Side-chain changes in a nanobody against a ParB/Sulfiredoxin domain-containing protein

The target was a ParB/Sulfiredoxin domain-containing protein from Cyanophyceae.

Target sequence: MPQTQRVSLSEIRHVDRSELRESRLNTLLNGYLPFEKVLESSSDPIALYPGTKPYDICDGRHRIYLARQKGYSSVSVVFA

Starting nanobody, numbered sequentially along the chain: EVQLVESGGGLVQAGGSLRLSCVASGIVVLSDNMAWYRQPPGNERDWVATILDGKTKEADSVKGRFTVSRDNAKNTLYLQMNSLEPEDTATYYCWDVRKRIWGQGTLVTVSS

In silico complex, binder last:
Amino acid sequence: MPQTQRVSLSEIRHVDRSELRESRLNTLLNGYLPFEKVLESSSDPIALYPGTKPYDICDGRHRIYLARQKGYSSVSVVFA
Amino acid sequence: EVQLVESGGGLVQAGGSLRLSCVASGIVVLSDNMAWYRQPPGNERDWVATILDGKTKEADSVKGRFTVSRDNAKNTLYLQMNSLEPEDTATYYCWDVRKRIWGQGTLVTVSS
Repeated sequence: MPQTQRVSLSEIRHVDRSELRESRLNTLLNGYLPFEKVLESSSDPIALYPGTKPYDICDGRHRIYLARQKGYSSVSVVFA
Repeated sequence: EVQLVESGGGLVQAGGSLRLSCVASGIVVLSDNMAWYRQPPGNERDWVATILDGKTKEADSVKGRFTVSRDNAKNTLYLQMNSLEPEDTATYYCWDVRKRIWGQGTLVTVSS
């Protein structure tokens, strides 16, 4: 069974800008790796809590926020 | 080779308590993101609780009764289960979220 799966961003809770650290946003936007590679990292996937939709976020708030800003429709996740 | 090994399961009376442990074999350190799941007989695995950097979250069905914790010095994940009910009967699995590794499970049977 694959241990990651693709989840629509519409199924994940809203991320308010006030939850986010500017230094992390800057690292994601201005780092050496393209955002797409960081978003889809197999070694550090976005993690969601299981449960009813919209899913709560265990890890990956900054990436989810930026993916929405950049017009992505879905992301690869692991359930925590 | 990396394995997660759960222990502490057994037969317990309703209302009783158990503490489950999970350790990694070899030189492997448990990741910062660890979880407990359980699989009741004939059913799918259900999420129980997760711990990430000291922050915990529990499924509603166990909130207030089960507590996930860890001891980093002992490289051990715990699940304290209080006020056990027969519906808590299941095989309990340790899950390393970062490494995506399941343990082999430990059986908990709660009798009335």

All structures and effects on binding were predicted by computer, not measured.

The first step put serine in place of the binder's Arg100, a CDR3 residue that lay against target Val78 and hydrogen-bonded to the backbone of target Ser42. The change was predicted to strongly disfavor complex formation, and the starting nanobody remained the working design. The variant could not be placed reliably on the target. Serine was probably too short to replace arginine's contacts.

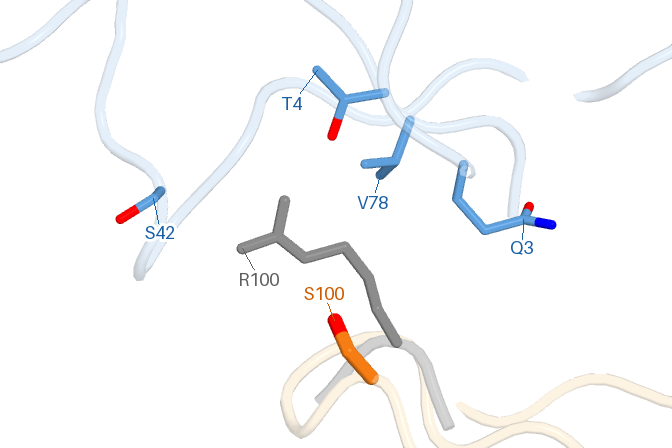
Serine in place of Arg100 near target Gln3, Thr4, Ser42 and Val78, with the old side chain gray, the new one orange and the target's residues blue. Dashes in these pictures mark polar contacts in a single prediction; some don't hold up in repeat predictions, and the text doesn't count them.

The next step, in CDR2, put aspartate in place of Gly54, which had no lasting target contact, and arginine in place of Lys55, which sat near the like-charged target Arg61. By the model's reckoning, this variant was a stronger binder, and it became the working design. Asp54 stayed clear of the target, while Arg55 grazed target Cys58. Position 55 was still positive, and the contacts did not explain the gain.

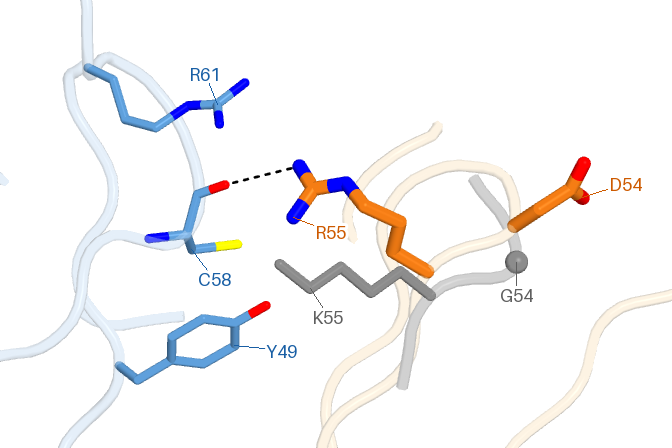
Arginine in place of Lys55 and aspartate in place of Gly54, with target Tyr49, Cys58 and Arg61.

Also in CDR2, valine was tried in place of Thr50, which touched target Tyr49 and Ala80, with tyrosine in place of Leu52, which touched target Cys58 and Asp59. The prediction was that this variant might well bind far less tightly than the working design, so it was dropped. No dependable binding arrangement emerged. Losing the threonine hydroxyl or adding a bulky ring could each have been responsible.

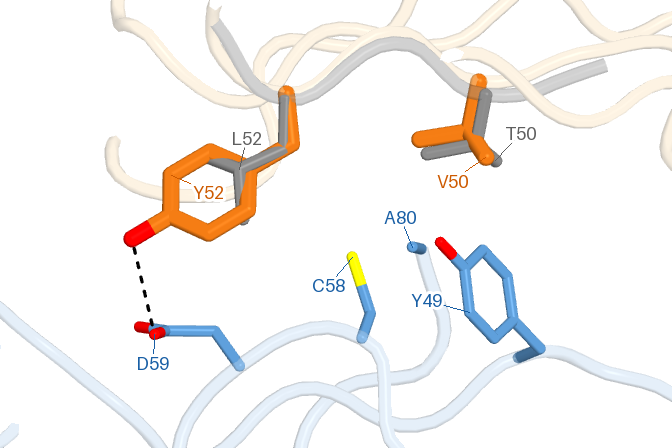
Valine in place of Thr50 and tyrosine in place of Leu52, with target Tyr49, Cys58, Asp59 and Ala80.

Tryptophan then went in place of Lys57, a CDR2 residue that rested on target Tyr49 and formed a salt bridge with target Asp56. In the model, this likely disfavored complex formation severely, and lysine stayed. The variant's position on the target was uncertain. Lysine offers a flexible hydrocarbon stem for a ring and a positive tip for a carboxylate, and a rigid, neutral indole presumably could not serve both.

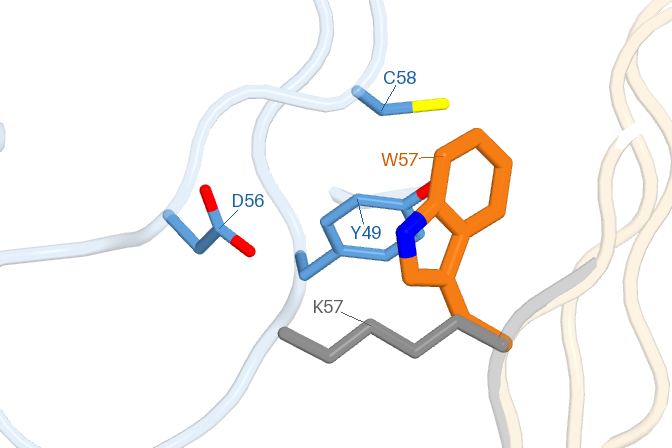
Tryptophan in place of Lys57, laid onto the earlier design's pose, with target Tyr49, Asp56 and Cys58.

The following step put asparagine in place of Arg55, which brushed target Cys58, and glycine in place of Trp95, a CDR3 residue hydrogen-bonded to the backbone of target Phe79. The model rated the variant a much weaker binder than the working design, and it was discarded. It had no trustworthy fit to the target. Removing the indole may have left a cavity, though the change at 55 could have contributed.

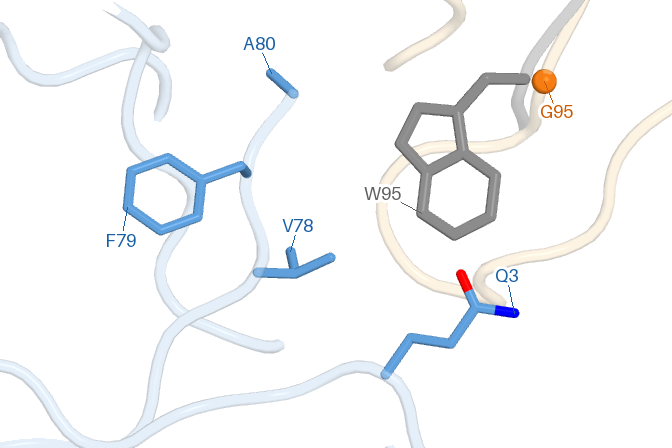
Glycine in place of Trp95, laid onto the earlier design's pose, with target Gln3, Val78, Phe79 and Ala80.

Next came threonine in place of Arg55, beside target Cys58, and histidine in place of Arg100, which in the working design touched target Gln3, Thr4 and Val78 and bonded to the Ser42 backbone. As modelled, the variant might well bind far less tightly, and neither change was kept. Thr55 only grazed target Tyr49, and His100 only grazed Val78. The binder's Trp95 lost its bond to Phe79 and its Val97 left Val78, suggesting that CDR3 had loosened more widely.

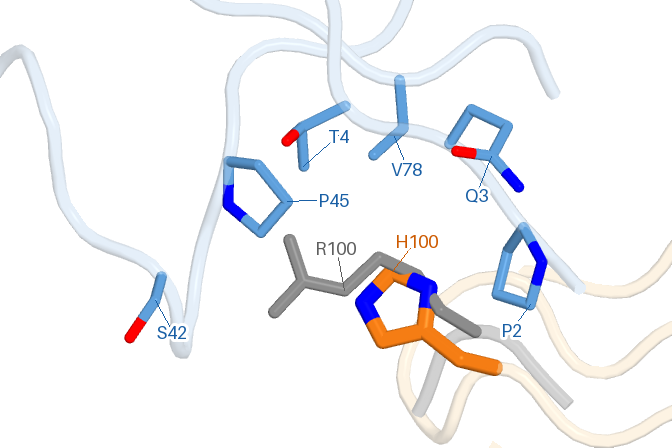
Histidine in place of Arg100, with target Pro2, Gln3, Thr4, Ser42, Pro45 and Val78.

Alanine was then put in place of Val97, a CDR3 residue nestled against target Val78 and Ala80. This was predicted to disfavor complex formation greatly, so valine was retained. No reliable complex was modelled. A lone methyl group probably could not cover the nonpolar patch that the branched valine had filled.

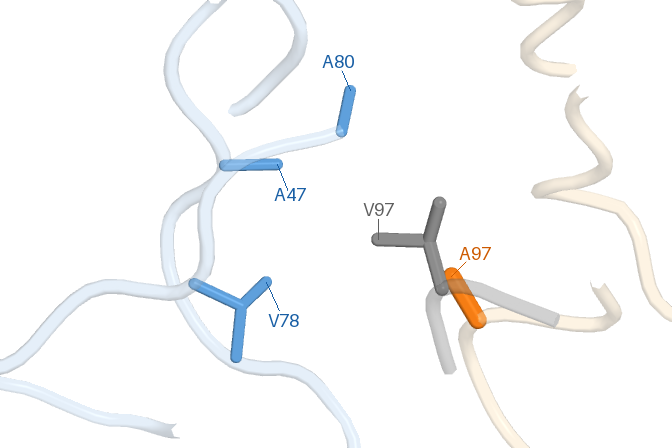
Alanine in place of Val97, with target Ala47, Val78 and Ala80.

Another step put isoleucine in place of that same Val97 and serine in place of Asn33, a CDR1 residue in light contact with target Ala47, Cys58 and Ala80. By the model's reckoning, this was a far weaker binder, and the working design stood. Its placement on the target was unresolved. Isoleucine may have crowded a snug site, but its effect could not be separated from that of Ser33.

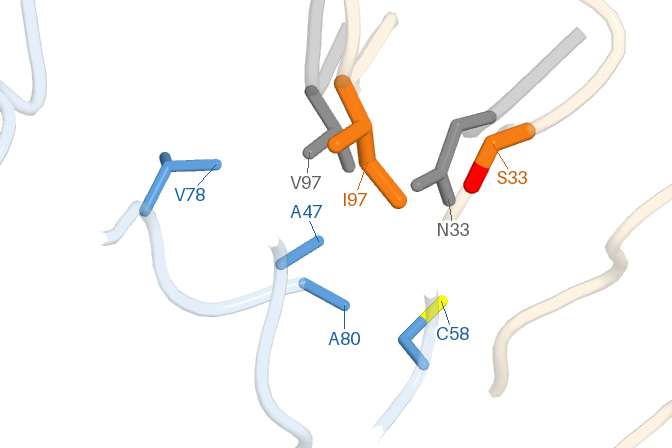
Isoleucine in place of Val97 and serine in place of Asn33, with target Ala47, Cys58, Val78 and Ala80.

Tyrosine in place of Leu52, which lay on target Cys58 and Asp59, was next paired with aspartate in place of Trp95, the partner of the target's Phe79 backbone. The calculation suggested that the variant might well bind much less tightly, and it was set aside. No credible docking was found. A ring at 52 may have been too large, or a charge at 95 costly to bury.

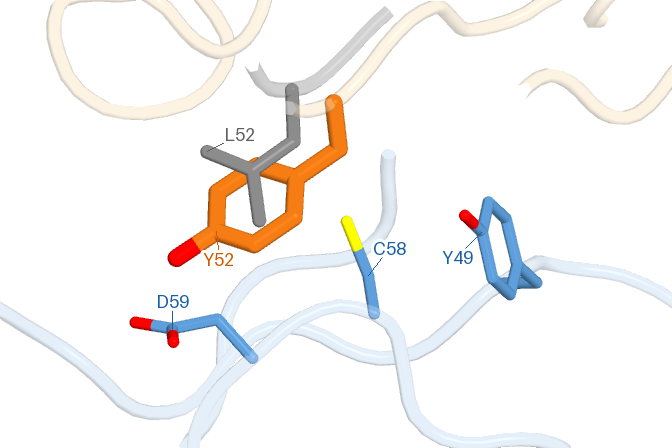
Tyrosine in place of Leu52, with target Tyr49, Cys58 and Asp59.

Serine then went in place of Ala35, a CDR1 residue at the edge of contact with target Ala80. The change was predicted to favor complex formation and was carried into the working design. Ser35 still touched Ala80 only lightly, but the binder's Trp95 now rested against that residue too. The gain may have come from a subtle settling of neighboring side chains.

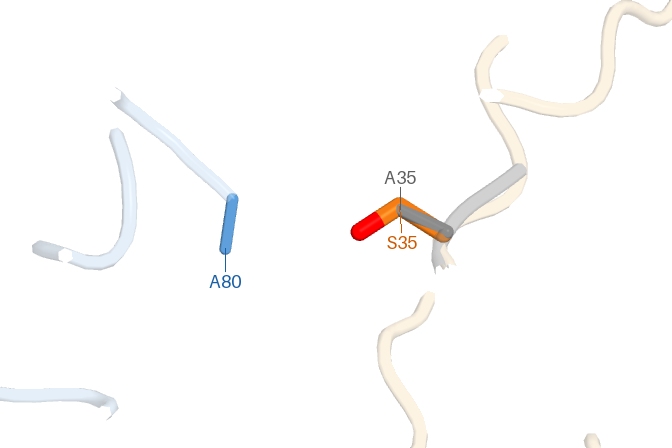
Serine in place of Ala35, with target Ala80.

The next step put tyrosine in place of the binder's Glu58, a CDR2 residue without steady target contact, and aspartate in place of Arg100, which touched target Gln3, Thr4, Ser42 and Val78. The model judged this a much weaker binder than the working design, and it was not kept. Tyr58 made no lasting contact, and Asp100 lay against target Met1 and Pro2. The binder's Ser35 and framework Trp47 gained bonds to the Ala80 backbone, while its framework Tyr37 left Ala80 and replaced Trp95 in bonding to Phe79. The target's end had apparently shifted in the site.

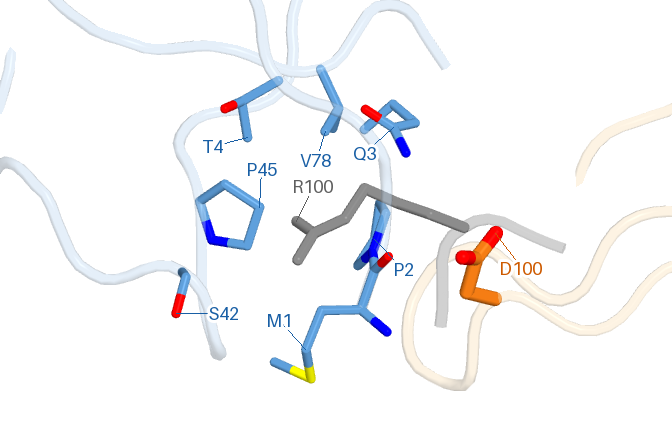
Aspartate in place of Arg100, with target Met1, Pro2, Gln3, Thr4, Ser42, Pro45 and Val78.

Aspartate in place of Arg100 was then tried by itself, against the same working design. Taken alone, it was predicted to bind less tightly, and arginine stayed. Asp100 again met target Met1 and Pro2. The binder's Thr50 gained a bond to the Ala80 backbone, but Tyr37 lost its hold on Ala80 and Trp95 its bond to Phe79, probably an uneven trade. The milder loss implied that Tyr58 had added harm in the previous step.

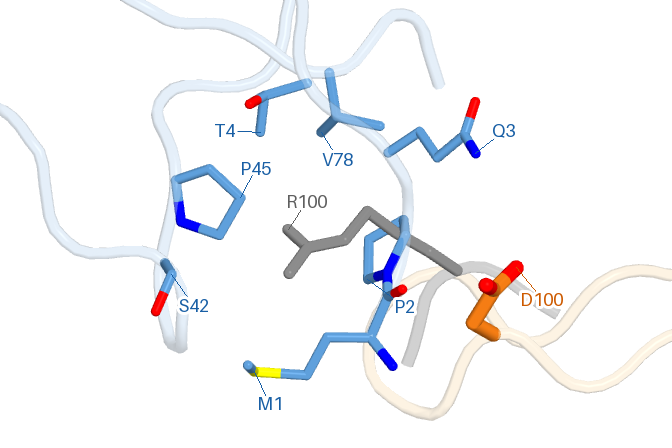
Aspartate in place of Arg100 as a single change, with target Met1, Pro2, Gln3, Thr4, Ser42, Pro45 and Val78.

The same aspartate in place of Arg100 was next combined with proline in place of Asp32, a CDR1 residue with no persistent target contact. The pair was computed to disfavor complex formation strongly and was dropped. Pro32 stayed off the target and Asp100 touched Met1 and Pro2. The binder's Ser35 and Thr50 bonded to the Ala80 backbone, while Tyr37 and Trp95 lost their holds as before. The contacts did not explain the larger loss, though proline may have strained the loop.

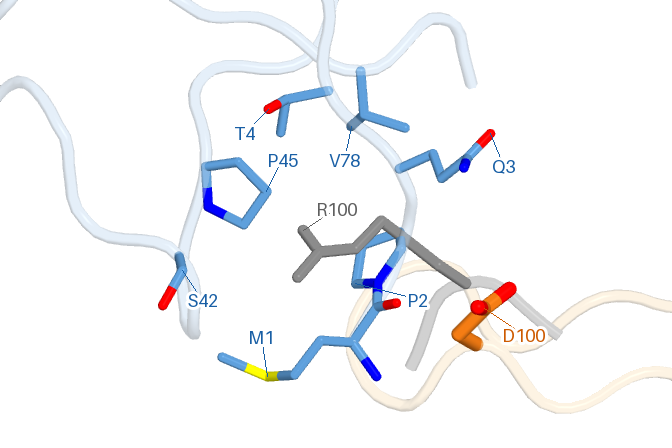
Aspartate in place of Arg100 in the Pro32 variant, with target Met1, Pro2, Gln3, Thr4, Ser42, Pro45 and Val78.

Aspartate in place of Arg100 was then joined by leucine in place of Asn33, which had skimmed target Ala47, Cys58 and Ala80. By the model's reckoning, this variant was a stronger binder, and both changes entered the working design. Leu33 settled against Ala80 and Asp100 against target Met1 and Pro2. The binder's Ser35 and Thr50 bonded to the Ala80 backbone, while the Tyr37 and Trp95 bonds disappeared. Since Asp100 alone had been unfavorable, leucine evidently made the difference, probably by giving Ala80 a nonpolar neighbor. Leu33 was never tried without Asp100.

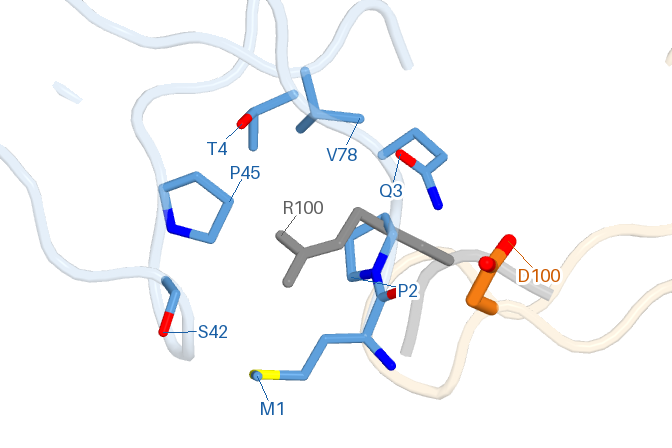
Aspartate in place of Arg100 in the Leu33 variant, with target Met1, Pro2, Gln3, Thr4, Ser42, Pro45 and Val78.

Arginine was next put in place of Thr50, which now touched target Tyr49 and Ala80 and bonded to the Ala80 backbone. Taken alone, this change might well make binding far weaker, according to the model, so threonine stayed. The variant could not be positioned with confidence. A long, charged side chain probably did not fit where a small hydroxyl-bearing one had.

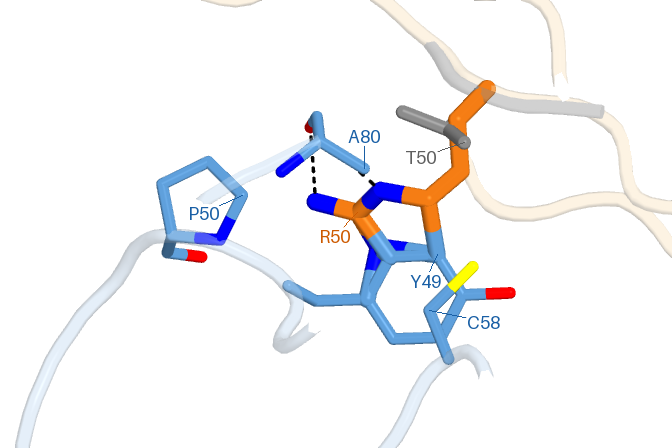
Arginine in place of Thr50, with target Tyr49, Pro50, Cys58 and Ala80.

In CDR3, threonine went in place of Val97, which covered target Val78 and Ala80, and glycine in place of Asp100, which touched target Met1 and Pro2. Together they were predicted to disfavor complex formation and were not adopted. Thr97 kept only Val78, and Gly100 just brushed Pro2. The binder's Tyr37 regained its bond to Ala80, but Leu33, Ser35 and Thr50 lost their packing or bonds there, which plausibly accounted for the decline.

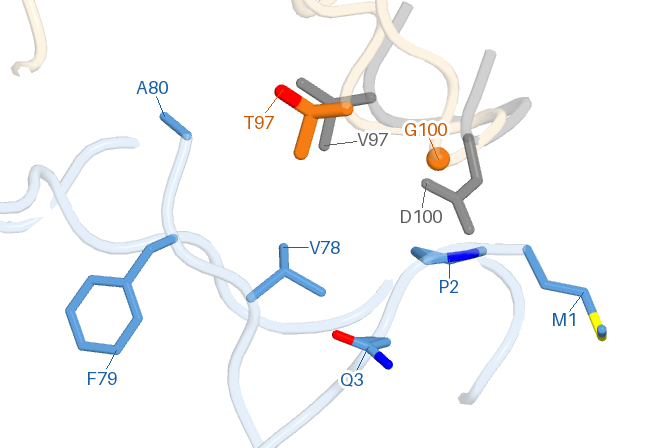
Threonine in place of Val97 and glycine in place of Asp100, with target Met1, Pro2, Gln3, Val78, Phe79 and Ala80.

A further step put isoleucine in place of Thr50, the partner of target Tyr49 and Ala80, and arginine in place of Leu52, beside target Cys58 and Asp59. The model made this a far weaker binder, leaving the working design unchanged. Arg52 kept leucine's contacts and added a bond to the Cys58 backbone and a salt bridge with Asp59, and Tyr37 bonded to Ala80 again. However, Ile50 kept only threonine's packing, and the binder's Trp47 left Tyr49. The new polar contacts apparently did not repay these losses.

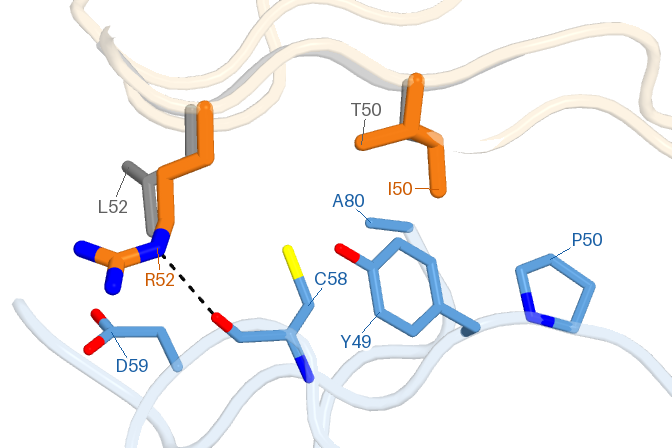
Isoleucine in place of Thr50 and arginine in place of Leu52, with target Tyr49, Pro50, Cys58, Asp59 and Ala80.

Phenylalanine in place of Leu52, on target Cys58 and Asp59, was then tried with alanine in place of Val97, on target Val78 and Ala80. The prediction was that the variant might well bind much less tightly, and it was discarded. Phe52 kept leucine's partners, but Ala97 only grazed target Pro2. The binder's Leu33, Ser35 and Thr50 again lost their packing or bonds at Ala80, while Tyr37 regained its bond. Given the earlier result with Ala97 alone, that change was the likelier cause.

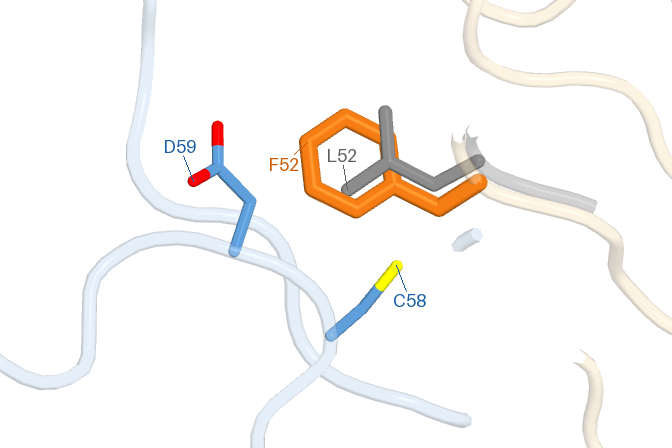
Phenylalanine in place of Leu52, with target Cys58 and Asp59.

The best design overall therefore carried Leu33, Ser35, Asp54, Arg55 and Asp100. It was predicted to bind far better than the starting nanobody, with a confidently modelled interface.

Final sequence: EVQLVESGGGLVQAGGSLRLSCVASGIVVLSDLMSWYRQPPGNERDWVATILDDRTKEADSVKGRFTVSRDNAKNTLYLQMNSLEPEDTATYYCWDVRKDIWGQGTLVTVSS

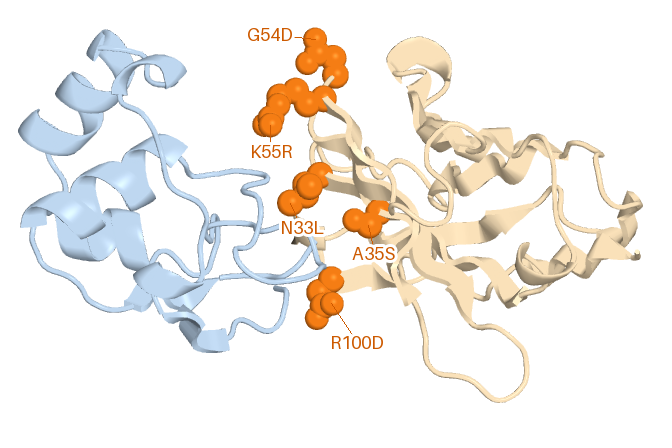
The whole final complex, with the target pale blue, the binder pale orange and the side chains that differ from the start as orange spheres.

For this mostly loop-built site, the predictions favored a close fit around Ala80, the end of the target chain shown. On the binder, that meant nonpolar leucine at 33, valine at 97 spanning target Val78 and Ala80, and small hydroxyl side chains at 35 and 50 bonding to the Ala80 backbone. Alongside, binder Trp47 covered target Tyr49 and Pro50, and Leu52 covered Cys58 and Asp59. Positive side chains met the target's acids, Lys57 pairing with Asp56 and Arg98 with Asp44 and Asp59, although Trp47 and Arg98 were never varied. Position 100 depended on context, with aspartate against target Met1 and Pro2 favored only alongside Leu33.

The predictions argued against shrinking Val97, putting arginine at 50 or tryptophan at 57, and shortening Arg100 by itself. Variants that replaced Leu52 or Trp95 also fared poorly, though always with a second change. Even an added salt bridge did not guarantee better predicted binding, so each change had to be judged by what happened across the whole interface.